# Substitutions in a minibinder against a PiggyBac-derived domain protein

The target was a PiggyBac transposable element-derived protein domain-containing protein from Bacillales, possibly just one domain of it: MNTIPQSIIQSKYLMGTLNLFLKHHKLRRYCSNQYIDVVNETINVSALKRISRPWSKSEKFMLALALHLYNESNKVNLSDMDCLDDVNKRLAFEAIHLRFQ

The starting binder had 70 residues: SIKDLSKEEKELLKEVVKLAIELFPQELKDNIKEGFKGASKEERKEVVKEAGRRERRFMRENNALLKALD

Predicted structure:
Amino acid sequence: MNTIPQSIIQSKYLMGTLNLFLKHHKLRRYCSNQYIDVVNETINVSALKRISRPWSKSEKFMLALALHLYNESNKVNLSDMDCLDDVNKRLAFEAIHLRFQ
Amino acid sequence: SIKDLSKEEKELLKEVVKLAIELFPQELKDNIKEGFKGASKEERKEVVKEAGRRERRFMRENNALLKALD
Repeated sequence: MNTIPQSIIQSKYLMGTLNLFLKHHKLRRYCSNQYIDVVNETINVSALKRISRPWSKSEKFMLALALHLYNESNKVNLSDMDCLDDVNKRLAFEAIHLRFQ
Repeated sequence: SIKDLSKEEKELLKEVVKLAIELFPQELKDNIKEGFKGASKEERKEVVKEAGRRERRFMRENNALLKALD
């Protein structure tokens, strides 16, 4: 229970999401117990959506992508990738790759 | 199995384990607070003892995982 289970690795549905949270300049600020429970594999979606209300369009897209890779009910519009700079565009593709490879 | 992971997956897992280690002290404090609610003096002593056992197990297991990922 207190060790991160290998099932996270094998399922891969959290790998893309966690890669974004660990690497994105804004999302990395929210790697705390209030928002992410890595051990129980849960994310506080409502709290993240609430705190993200004043974020830039780019930052909101990156959160939406992270949540979508975690749970498909969180929708994204891929045309919004046009607002990403090169660094964030590469992060987005990397996360998608980790999730679906 | 850890040996089947790509280099990218191993690097990410290392960072995830480090994050879990970073968050564990606060998680443990929260669990102790919850265990103290409505607890007798004797029950509170047991909550602290169990927290200590949980901490030692957690650190042992996660440090071993980090070593295996090297």

The binder initially laid its first helix across target I9, M15, L18 and N19, reaching to the loop at C31–N33. Binder E9 paired with target K12 and hydrogen-bonded to Q101. Each candidate was built from, and compared with, the best design so far, called the reference. Structures and binding effects alike were computed, not measured, and may be mistaken.

## L12→F and L23→G

Binder L12 rested against target M15 and N19, and L23 against S32 and N33. With both replaced, predicted binding worsened. No reliable pose emerged; crowding at 12 or the loss of a helix-friendly side chain at 23 could have contributed.

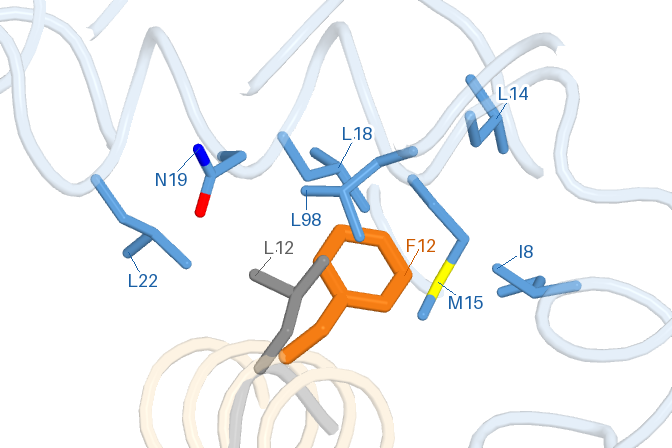
L12→F overlaid on the reference pose near M15, L18 and N19, with the old side chain gray, the new one orange and target residues blue. These views use one predicted model apiece and draw its polar contacts as dashes; the text follows the consensus of the predictions, so the two can differ.

## V17→E and R54→Y

Neither binder residue had a steady partner on the target. The pair's computed effect was severely detrimental. The binder could not be placed with confidence, and the original contacts offered no explanation.

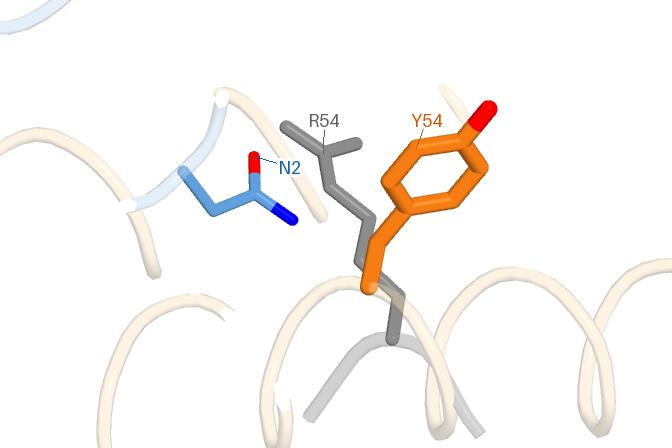
R54→Y overlaid on the reference pose near target N2.

## L65→T

L65, in the binder's second helix, grazed target I4. With threonine, the modelled interface became neither stronger nor weaker. Binder T65 and L13 met target P5 and E9 packed against K12, while L5 left I9, apparently an even trade.

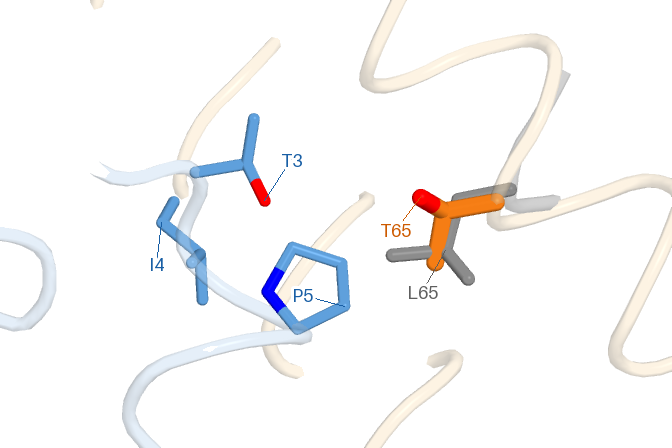
L65→T beside target T3, I4 and P5.

## L12→Y

This substitution changed only the binder leucine lying against target M15 and N19. The predicted result was a loss of binding, with no dependable pose. Taken with the phenylalanine candidate, it suggested that an aromatic ring was too bulky here.

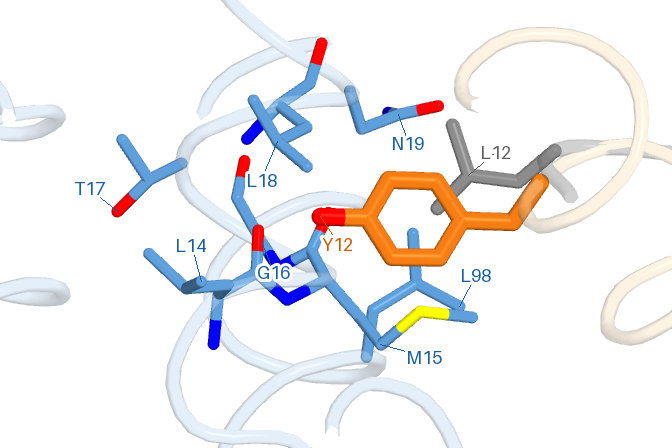
L12→Y overlaid on the reference pose near target M15, L18 and N19.

## L28→I

Binder L28 made no consistent target contact. After the substitution, expected affinity was about the same. Isoleucine found no partner either, as one might expect of a conservative swap outside the interface.

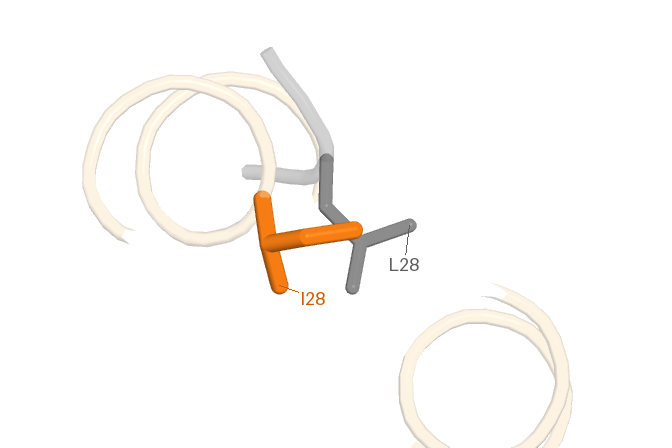
L28→I, with no target residue close enough to draw.

## L28→M and N62→R

Binder L28 lay clear of the target, while N62 brushed target N2 and I4. In the prediction, this mutant looked like a step backward. It gave no convincing pose, and neither substitution could be singled out.

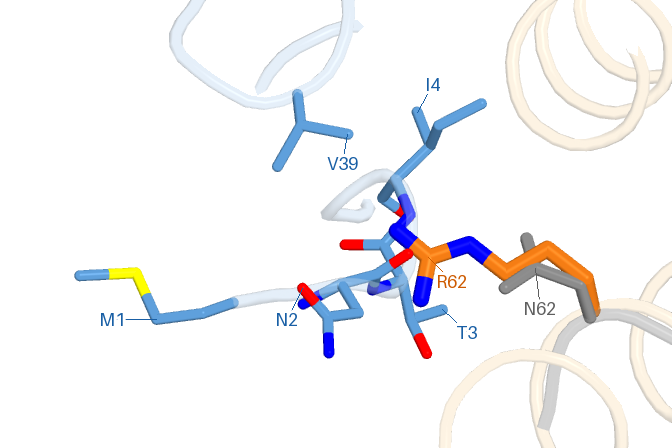
N62→R overlaid on the reference pose near target N2, I4 and V39.

## E61→N

Binder E61, in the second helix, only skimmed target T3. The computed verdict was that binding worsened. The pose became uncertain, which so faint a contact did not explain.

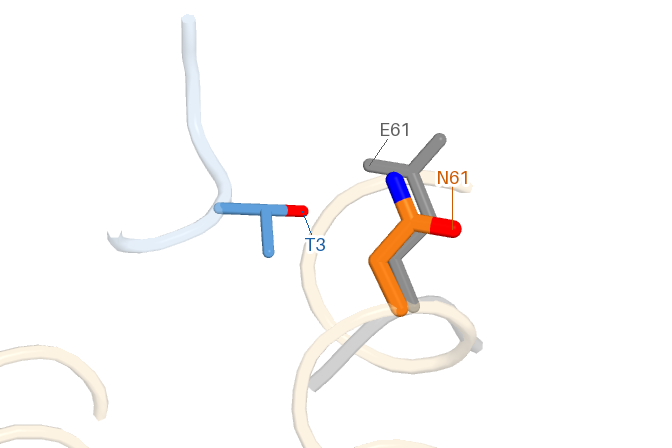
E61→N overlaid on the reference pose near target T3.

## E27→Q and R44→K

Binder E27 sat near another negative charge, target D37, while R44 had no regular target contact. The effect on predicted binding was strongly favorable, and this candidate became the reference.

Binder Q27 hydrogen-bonded to D37, and L19 and A20 settled against target V38. Trading repulsion for a hydrogen bond was a plausible reason, but K44, though still out of contact, came in the same step, so the credit could not be divided.

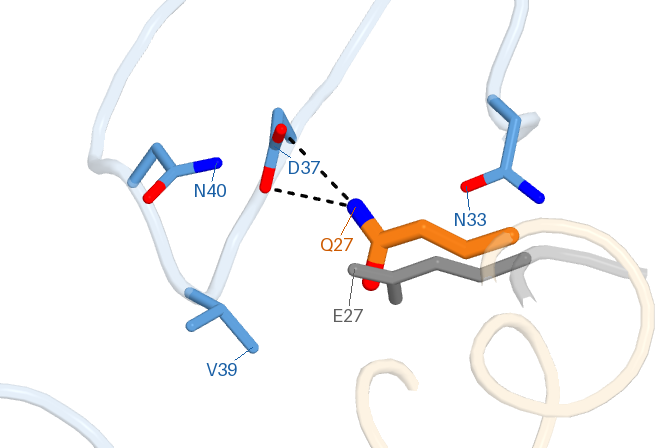
E27→Q beside target N33, D37, V39 and N40.

## E55→G

Binder E55, in the second helix, did not steadily engage the target. With glycine, the modelled interface became weaker. The pose shifted: binder L23, F24 and Q27 found new packing, but L19 left target V38, and hydrogen bonds to target N33 and D37 disappeared. Glycine may have acted indirectly by loosening the helix.

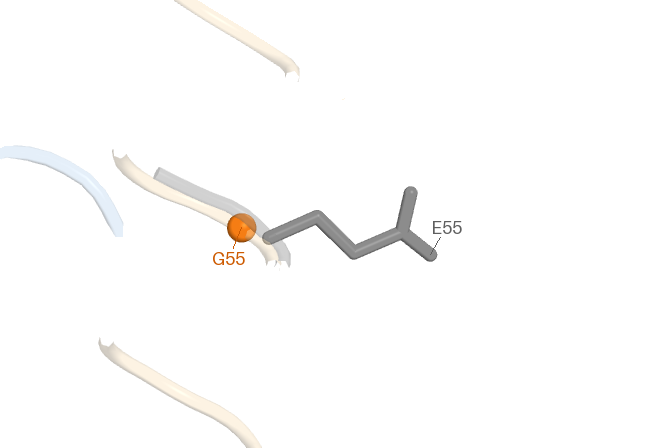
E55→G, with the old binder overlaid on the new pose and no target residue near enough to draw.

## V17→D and Q26→E

Binder V17 lightly touched target I4, as Q26 did N33. The predicted result was a large loss of binding, without a trustworthy pose. Both candidates with an acid at 17 fared badly, hinting that it needed to stay nonpolar, though each carried a second substitution.

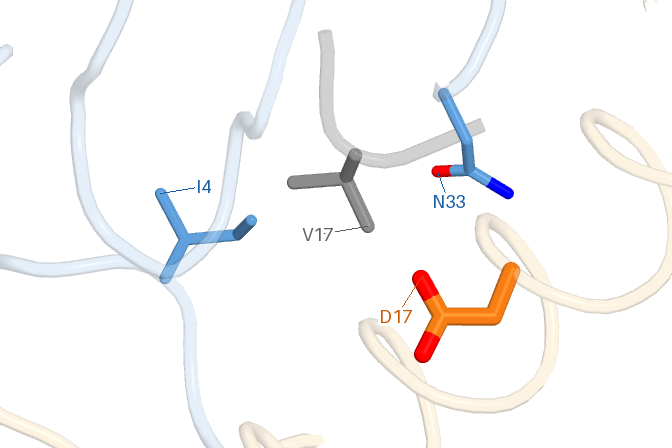
V17→D overlaid on the reference pose near target I4 and N33.

## A20→Q

Binder A20 nestled against target I4 and V38. After the substitution, computed affinity was higher, and Q20 was carried into the new reference.

Glutamine lay against target S32 and hydrogen-bonded to the backbone of C31 and I36, its reach and amide probably suiting the loop's exposed peptide groups. The binder also shifted, bringing L5, E15 and L19 onto target M15, L22 and R28, respectively, while giving up contacts with I9, V38 and N33.

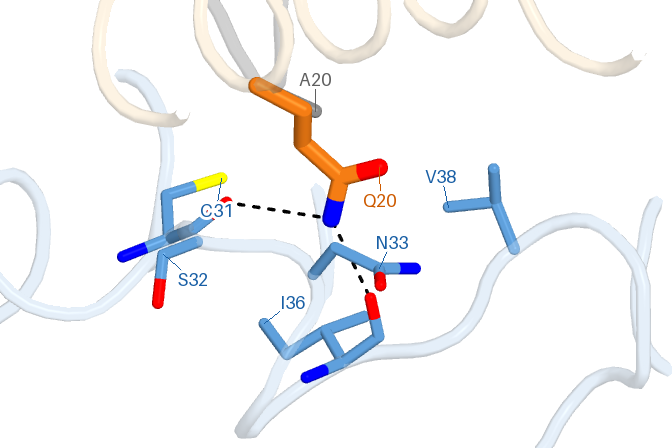
A20→Q near target C31, S32 and I36, with the old binder overlaid on the new pose.

## E61→A

Binder E61 now just reached target V39. The alanine mutant looked like a wash in the prediction. A61 had no steady contact, suggesting that glutamate contributed little in this pose; asparagine had been tried on a different reference.

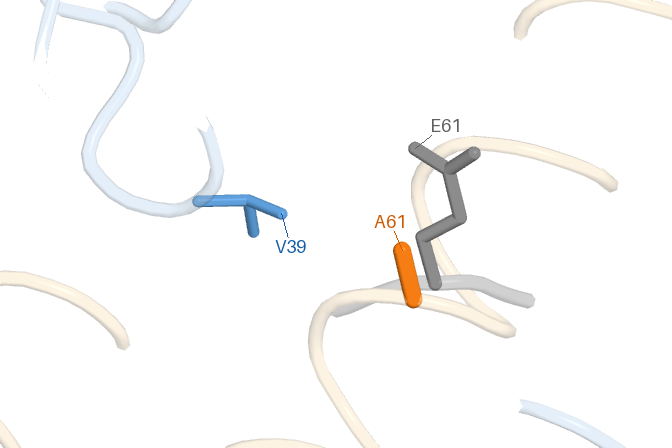
E61→A near target V39.

## F58→H

Binder F58 leaned on target N33. With histidine, predicted binding held steady. The ring kept that contact, and hydrogen bonds appeared from binder Q20 and N62 to N33, and from N31 to target Q34. These may only have repaid the cost of displacing water.

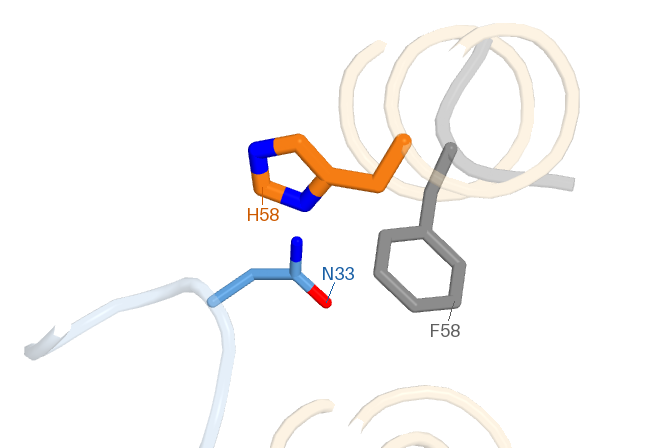
F58→H beside target N33.

## Q27→E

Binder Q27 now hydrogen-bonded to target S32 and the N33 backbone, and lay against Q34. The computed effect of restoring glutamate was favorable, making this the reference.

E27 hydrogen-bonded to target S32 and Q34 and to the backbone of N33 and Q34. Binder F24 and R54 engaged N33, Q20 traded its C31 backbone bond for one to S32, and L23 left C31. The earlier shift had apparently moved position 27 away from target D37 and among hydrogen-bond donors, where a carboxylate was welcome.

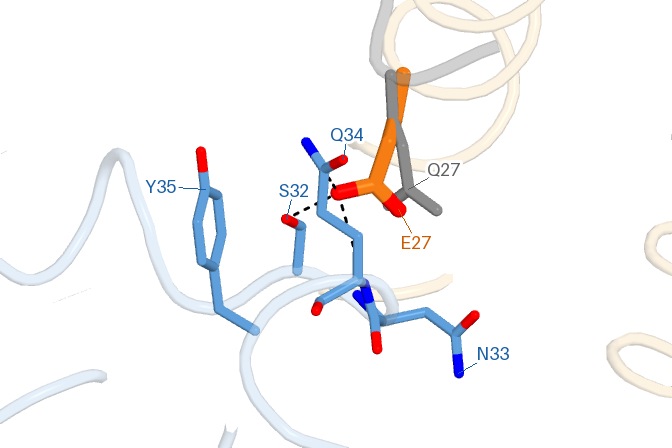
Q27→E beside target S32, N33, Q34 and Y35.

## A68→L

Near the binder's C terminus, A68 made glancing contact with target I4. With leucine, the modelled interface was no stronger or weaker. Binder L68 and A64 both packed against I4, but this patch was perhaps too peripheral to matter.

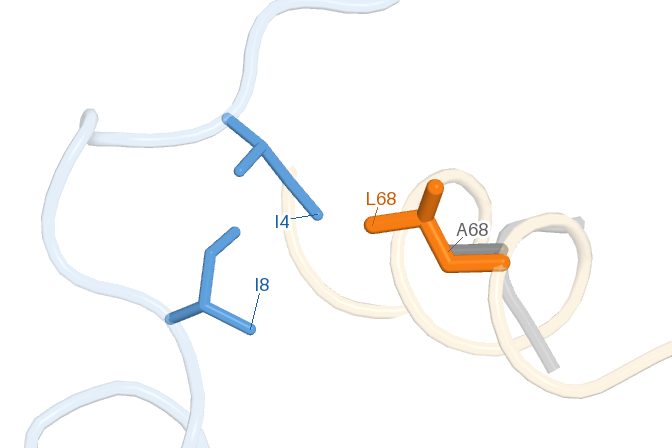
A68→L near target I4 and I8.

## E8→I

Binder E8 had no persistent target contact in this reference. The predicted result was essentially no change in binding. Isoleucine likewise stayed unengaged, presumably burying little against the target.

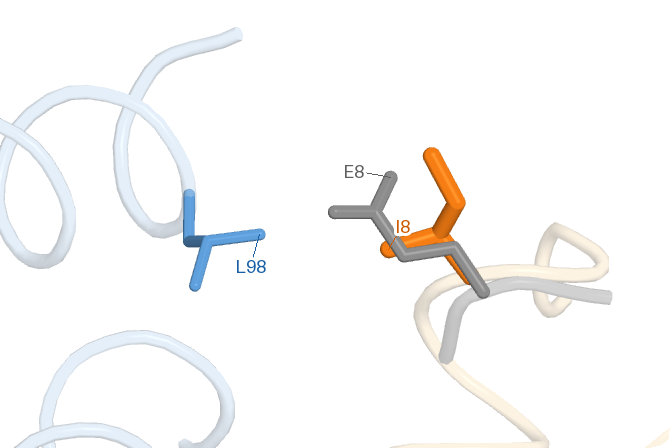
E8→I near target L98.

## L23→I

Binder L23 rested on target S32. After the swap, expected affinity was much the same. Isoleucine merely brushed target C31 and S32, so close packing here seemed dispensable.

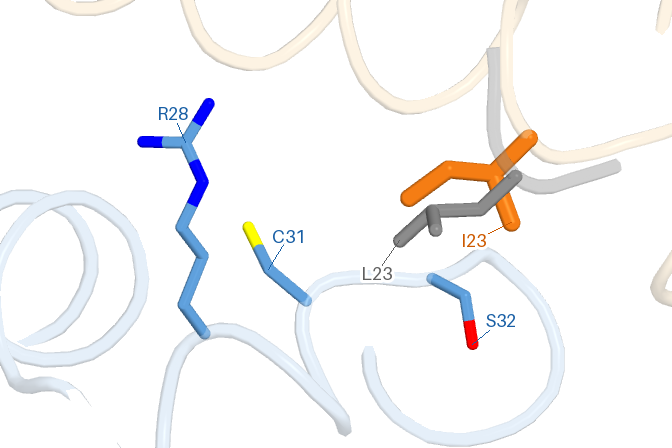
L23→I near target R28, C31 and S32.

## L13→Y

Binder L13 grazed target L18 and V38. As modelled, the tyrosine mutant looked like a setback. Y13 packed against target L18, V38 and E41 and hydrogen-bonded to E41, and a few contacts formed elsewhere. However, binder L5, E9 and F24 lost their contacts with target M15, Q101 and N33, respectively. Accommodating the ring probably cost more than it gained.

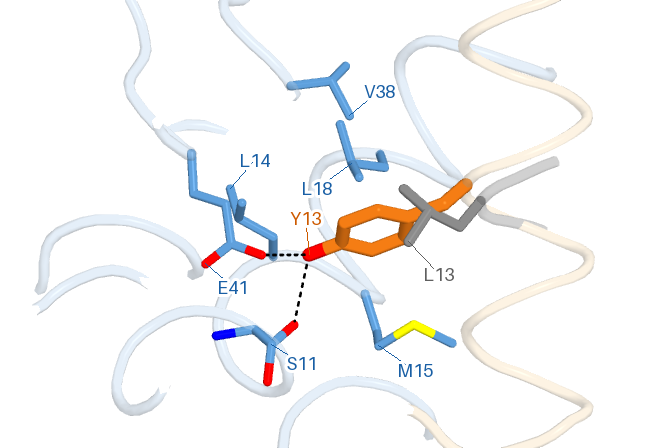
L13→Y among target M15, L18, V38 and E41.

## Q20→D

Binder Q20 lay against target S32 and hydrogen-bonded to the backbone of S32 and I36. Predicted binding worsened sharply, and no credible pose remained. Aspartate is shorter and its carboxylate cannot donate hydrogen bonds, so it likely failed to bridge the loop.

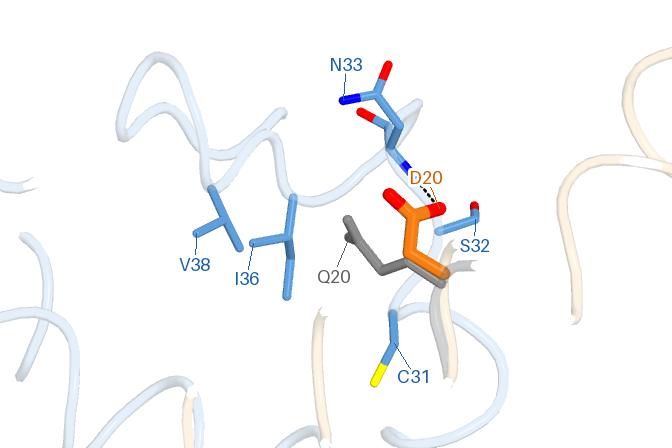
Q20→D overlaid on the reference pose near target C31, S32 and I36.

## The final design and what the target wants

The best design came from the Q27→E candidate: SIKDLSKEEKELLKEVVKLQIELFPQELKDNIKEGFKGASKEEKKEVVKEAGRRERRFMRENNALLKALD

It differed from the start only by A20→Q and R44→K, yet was predicted to bind far better, with a confidently modelled interface.

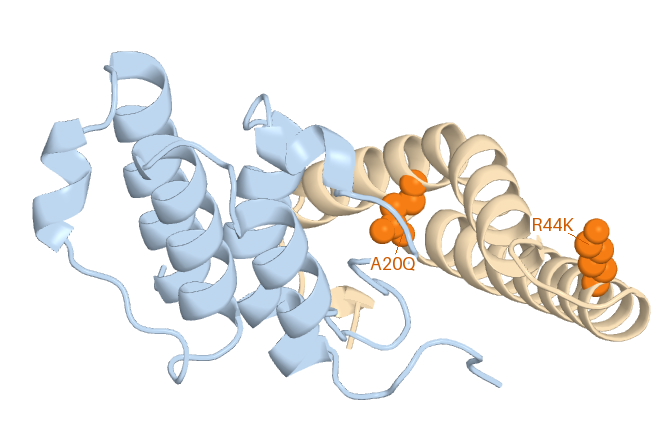
The final complex, with the target pale blue, the binder pale orange and side chains that differ from the start as orange spheres.

The predictions favored an interface in two parts. In one, aliphatic binder residues L5, L12, V16 and L19 covered the target's helical surface around M15, L18 and L22, with binder E9 hydrogen-bonded to target Q101. In the other, polar side chains gripped the target's S32–I36 loop: a long, neutral amide at binder position 20 and, once that was present, a carboxylate at 27. Binder N31 and R54 added hydrogen bonds, while the rings of F24 and F58 lay against target N33.

The predictions disfavored aromatic bulk at binder positions 12 and 13, aspartate at 20, glycine at 55, asparagine at 61 in the starting design and, less certainly, acids at 17. Extra contacts from positions 65 and 68 brought no predicted gain.